User: The target is the putative lipoprotein LpqV from Mycobacterium bovis: CSRGGSSKAGRSSSVAGTLPAGVVGVSPAGVTTRVDAPAESTEEEYYQACHAARLWMDAQPGSGESLIEPYLAVVQASPSGVAGSWHIRWAALTPARQAAVIVAARAAANAECG

The starting nanobody, numbered sequentially along its chain, is: EVQLVESGGGLVKPGGSLRLSCAASGFTFSDSYMFWFRQAPGKEREFVSAIDKDGNTWYADSVKGRFTISRDNAKNSLYLQMNSLRAEDTAVYYCVTNQGVRGRSNWYWGQGTLVTVSS

A model of the two together, with the target as the first chain:
């Protein structure tokens, strides 16, 4: 049953995975904030992405959800990637790995990195 | 056509200051994120600072407390005040922005301005 399959990090969000395949969500400022793909990474990759995002966010004024989009903007602007994208530039990540970066950023903003 | 033109780079001694400027045109500047990135010789381009439409700012750890990003929406201009400069700040500094177009995010870079920090 899909209800228990992926630990459903997006289970608390009924909109996770509702976008058509190949469609991304783009903020008014042009930053990709949603990717239509189930997030995929190893547990170690997820931890690394979340921790890197948390570290970046801790260095900034502000907190919580207000830091997600600015962090993602930095990730997406960086032509050689960042630690939080495993040093892979955004365009070179598969959609599932792009989604994993976004999920990790949201978890980091909520101080939910394990 | 998006254009970003940096200026203000030059040679400065360690501990000195410089102020970089970026003149922007071809997009609604007041609605955009604006960024500074830099590329040191032999290194990859790296994030320096960002500012959003509301004036919220973000910095790389290596420059926090020494650099200040600002914007003037009336002049379509972005600035970077760099204080307490160090040899490792030597780099070409780039003004950067993105524009969203129906399901795509396009990133635009200026040609860069060289900052050399040397005794």
């Amino acid at each position: 049953c899909s209800r228990g399959g992926s630990s459903k990090a997006g289970r608390s969000s009924s909109v996770a995975g509702t976008l058509p395949a190949g469609v991304v969500g783009v903020s008014p400022a042009g930053v990709t904030t949603r990717v239509d793909a189930p997030a995929e990474s190893t547990e170690e990759e997820y931890y690394q992405a979340c921790h890197a995002a948390r570290l970046w966010m801790d260095a900034q004024p502000g907190s919580g959800e207000s830091l997600i989009e600015p962090y993602l903007a930095v990730v997406q602007a960086s032509p050689s990637g960042v630690a939080g994208s495993w040093h892979i530039r955004w365009a070179a990540l598969t959609p599932a790995r792009q989604a994993a970066v976004i999920v990790a950023a949201r978890a980091a903003a909520n101080a939910e990195c394990g | 056509e998006v254009q970003l033109v940096e200026s203000g780079g030059g040679l400065v001694k360690p501990g000195g200051s410089l102020r970089l400027s970026c003149a922007a045109s071809g997009f609604t500047f007041s609605d955009s994120y604006m960024f500074w990135f830099r590329q040191a010789p032999g290194k990859e381009r790296e994030f320096v600072s960002a500012i959003d439409k509301d004036g919220n700012t973000w910095y790389a750890d290596s420059v926090k407390g020494r650099f200040t990003i600002s914007r003037d929406n009336a002049k379509n201009s972005l600035y970077l005040q760099m204080n307490s400069l160090r040899a490792e700040d030597t780099a070409v500094y780039y003004c950067v922005t993105n524009q969203g177009v129906r399901g795509r995010s396009n990133w635009y870079w200026g040609q860069g301005t060289l900052v050399t920090v040397s005794s």

All structures and outcomes here are predictions, with no binder made or measured.

The first step pairs F35Y with N98M. Binder F35 in CDR1 rests on target A73, and binder N98 in CDR3 hydrogen-bonds to the backbone of target A29 and G30. What happens?

Model: A large loss is predicted, so the start remains the baseline. No reliable pose emerges, and the two effects cannot be separated.

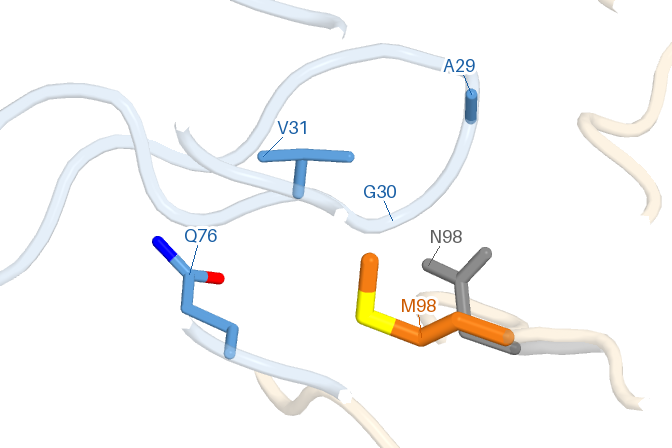
N98M near target A29, G30, V31 and Q76, with the old side chain gray, the new one orange and target residues blue. Throughout, dashed lines are the polar contacts of just the one model drawn; a bond that most other predictions lack is treated as absent in the text.

User: What about F35A with G103L? Binder F35 touches target A73, while G103 in CDR3 grazes target V24 and V26.

Model: This also gives a large predicted loss and an uncertain pose. Alanine may leave a gap over target A73, though the leucine could equally be responsible.

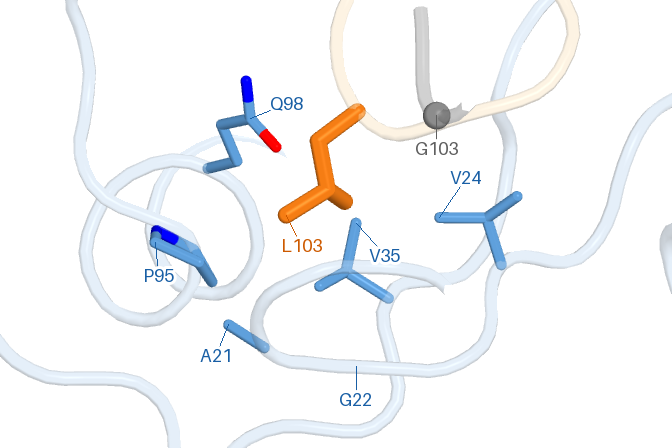
G103L near target A21, G22, V24 and V35, with the old binder overlaid on the new pose.

User: Next are Y33F and W58Y. Y33 in CDR1 contacts target A29, V31 and E69, and W58 in CDR2 lies against target W56, Q60 and P70.

Model: The pair brings a large predicted gain and becomes the baseline. Binder F33 meets target A29, E69 and P70, while binder Y58 keeps the tryptophan's partners and adds target L67. The smaller ring may fit this helical surface better, but this step alone cannot assign the credit.

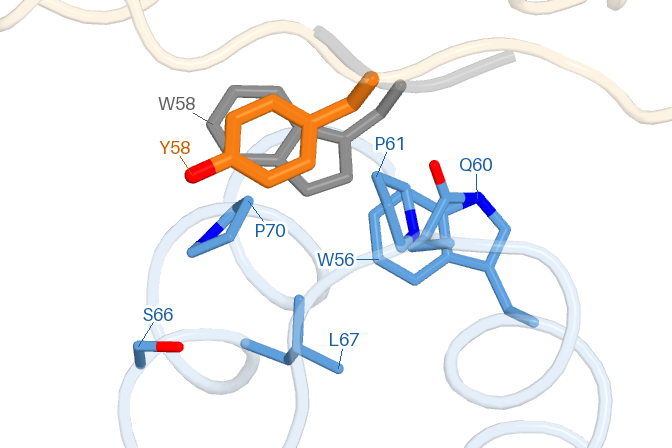
W58Y among target W56, Q60, L67 and P70.

User: How do F33R and W107E fare? Binder F33 touches target A29, E69 and P70, and W107 in CDR3 covers target A73, Q76 and A77.

Model: They produce a large predicted loss, with no dependable pose. Putting charges in place of two aromatic rings probably suits this largely nonpolar surface poorly.

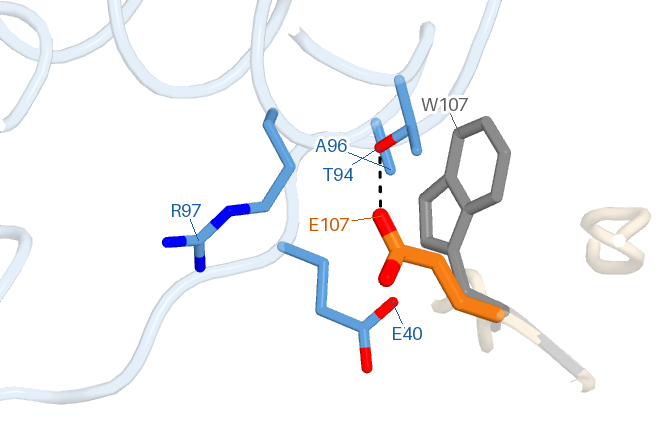
W107E near target E40, T94, A96 and R97, with the old binder overlaid on the new pose.

User: And Y58W with V101R? Binder Y58 contacts target W56, Q60, L67 and P70, whereas V101 in CDR3 has no consistent partner.

Model: The result is a predicted loss. Position 58 gives up target L67, and binder R101 only brushes target V26. The pose shifts, bringing binder R45 to target G4 and binder R104 to target A16 and L19, apparently without compensating.

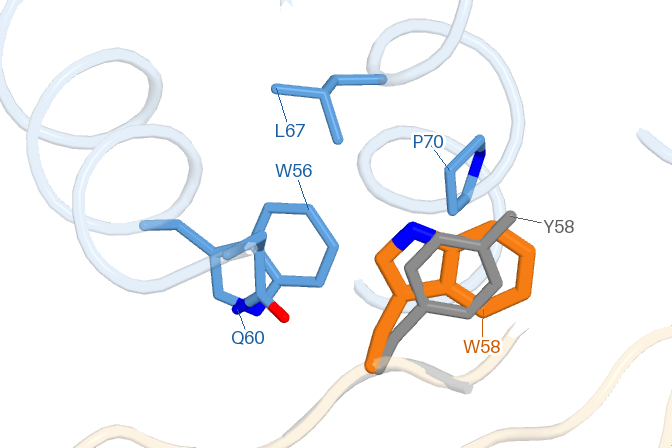
Y58W among target W56, Q60, L67 and P70, with the old binder overlaid on the new pose.

User: What does N98E do alone? In the baseline, this asparagine sits against target G30 and hydrogen-bonds to its backbone.

Model: It causes a large predicted loss. Glutamate still touches target G30, but the hydrogen bond disappears, as do packing contacts with target A29, Q60 and S80. A likely reason is that asparagine's amide can donate a hydrogen bond to a backbone carbonyl, which a carboxylate cannot.

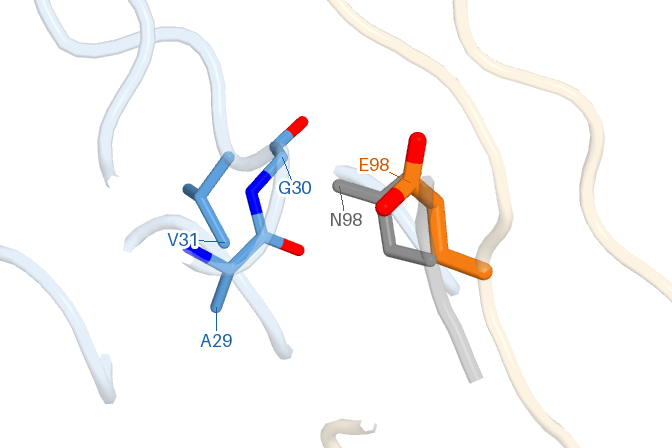
N98E beside target A29, G30 and V31.

User: Suppose Y58W is the only replacement, changing the ring that meets target W56, Q60, L67 and P70.

Model: The predicted loss is large. Contact with target L67 goes, along with the hydrogen bonds from binder K64 to target A59 and binder N98 to target G30. Binder R102 gains a bond to target S13 but approaches the like-charged target R11. This isolates a preference for tyrosine in this baseline, perhaps because the bulkier ring changes how the nanobody sits.

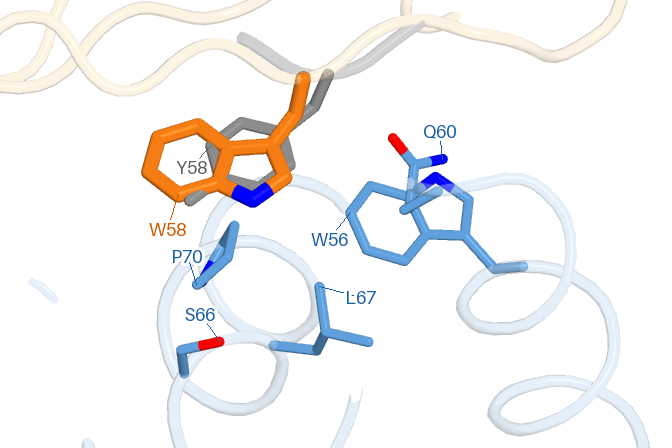
Y58W beside target W56, Q60, S66, L67 and P70.

User: What if that replacement, at the same site, comes with W107F? Binder W107 lies over target A73, Q76 and A77.

Model: Against the baseline, that is a predicted loss. Binder W58 again misses target L67, and binder F107 keeps target Q76 and A77 but not A73. The setback is milder than with Y58W alone, possibly because binder F35 now reaches target V74 and A77.

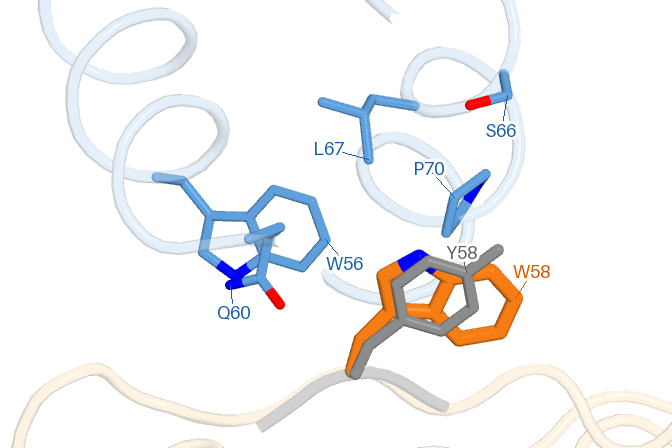
Y58W with target W56, Q60, S66, L67 and P70.

User: S105 in CDR3 hydrogen-bonds to the backbone of target G30. How does S105L compare?

Model: It comes out as a predicted loss. Leucine touches target G30 without the hydrogen bond, and binder N98 stops packing there. The serine hydroxyl seems more useful than added nonpolar bulk.

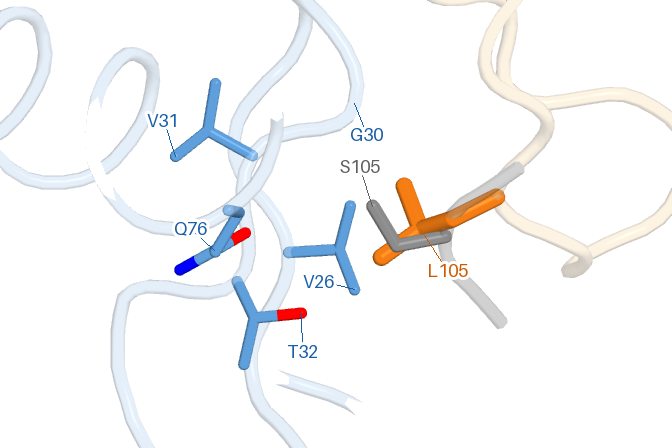
S105L near target V26, G30, V31, T32 and Q76.

User: G100 in CDR3 only skims target G30. What follows from G100V?

Model: A gain is predicted, and V100 joins the baseline. Valine settles against target G30 and the pose shifts, with binder F33 reaching target V31 while binder N98 loses its packing on target G30. A side chain here may fill space that glycine leaves empty, or steady the loop.

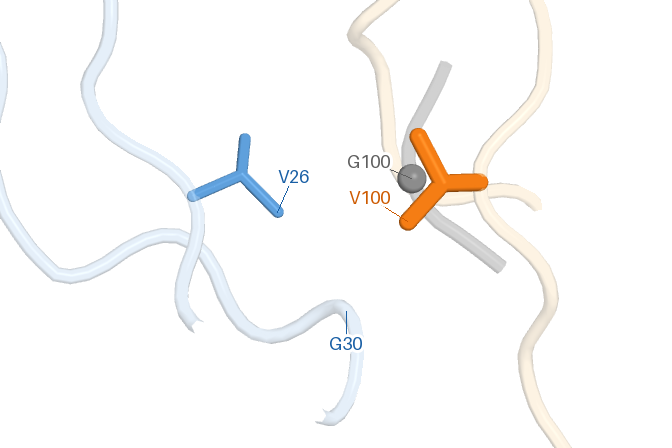
G100V beside target V26 and G30.

User: Now take N98K with W107H. Binder N98 bonds to the backbone of target A29 and G30, and binder W107 covers target A73, Q76 and A77.

Model: Together they give a large predicted loss, and the nanobody cannot be placed reliably. Lysine may be too long for the target loop, and histidine offers less nonpolar surface, but neither effect is isolated.

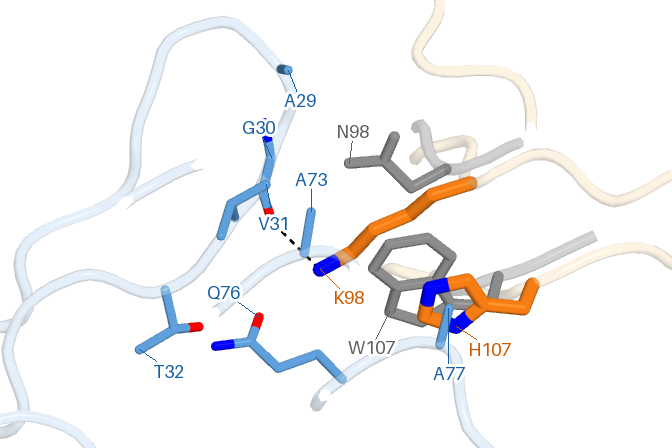
N98K and W107H near target A29, G30, A73, Q76 and A77.

User: How about Y58W with Y59S in CDR2? In this baseline, binder Y58 touches target W56, Q60 and P70, and the backbone of binder Y59 hydrogen-bonds to target Q60.

Model: Predicted binding is essentially unchanged, so the baseline stays. Those contacts persist, and binder R104 adds a bond to the backbone of target S14. A backbone bond plausibly tolerates a new side chain at 59. Tryptophan may cost less here because there is no contact with target L67 to lose, though the paired replacement clouds that reading.

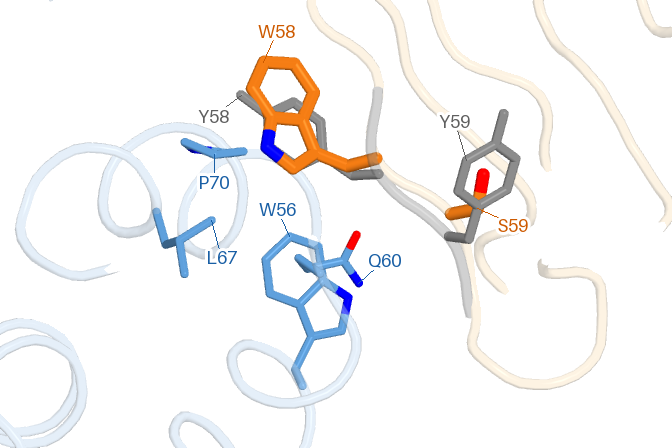
Y58W and Y59S near target W56, Q60, L67 and P70.

User: And V100Q with S105T? Binder V100 rests on target G30, and binder S105 bonds to that residue's backbone.

Model: A slight predicted gain makes this the baseline. Glutamine keeps the packing, and threonine, which retains a hydroxyl, keeps the hydrogen bond. The contacts do not explain the small advantage.

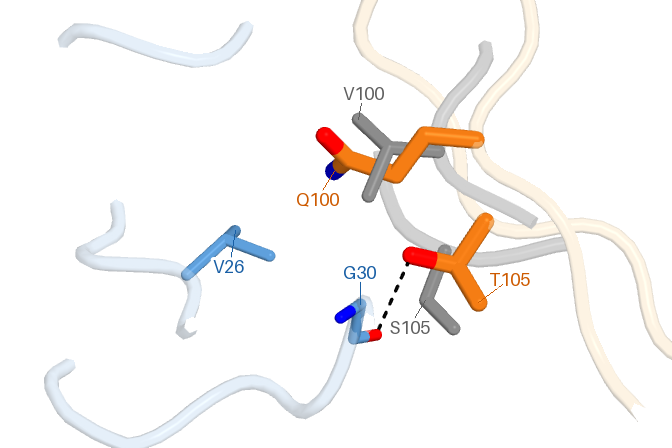
V100Q and S105T beside target V26 and G30.

User: Binder N98 now hydrogen-bonds to the backbone of target A29. What does N98Y do?

Model: It leads to a large predicted loss, even though tyrosine keeps that bond and lies against target A29 and V31. Elsewhere, binder F33 loses target A73 and binder F37 loses target S78, suggesting that the bulky ring disturbs the wider fit.

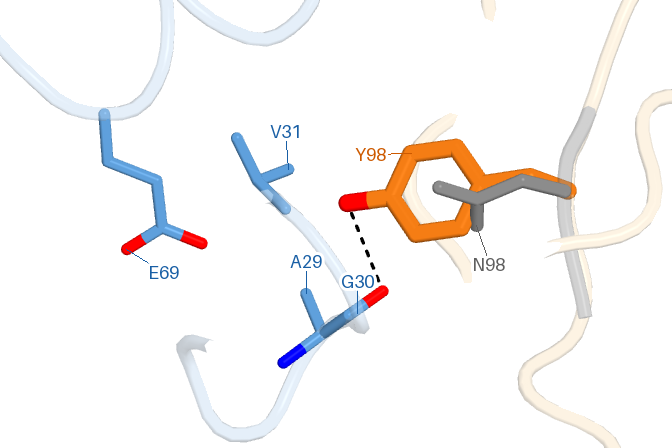
N98Y near target A29, G30, V31 and E69.

User: Which design comes out best, and what does this target want from a binder?

Model: The best carries Y33F, W58Y, G100Q and S105T, a large predicted gain over the start: EVQLVESGGGLVKPGGSLRLSCAASGFTFSDSFMFWFRQAPGKEREFVSAIDKDGNTYYADSVKGRFTISRDNAKNSLYLQMNSLRAEDTAVYYCVTNQQVRGRTNWYWGQGTLVTVSS

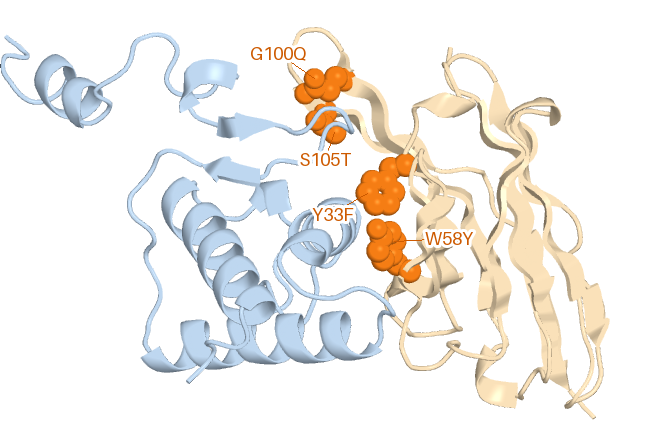
The final complex, with the target pale blue, the binder pale orange and side chains that differ from the start as orange spheres.

The predictions favor an aromatic binder face of F33, F35, F37, F47, Y58 and W107 against the target helices, with tyrosine preferred at 58 where it reaches target L67. Binder framework residues E44, R45 and W109 meet target P79 and S80, though no step varies them.

At target A29 and G30, the predictions favor a binder with compact asparagine at 98, a small hydroxyl side chain at 105, and valine or glutamine over glycine at 100. They disfavor glutamate or tyrosine at 98 and leucine at 105. Changing F35, or putting charged or polar residues at 33 and 107, also looks unfavorable, although that evidence comes only from paired replacements.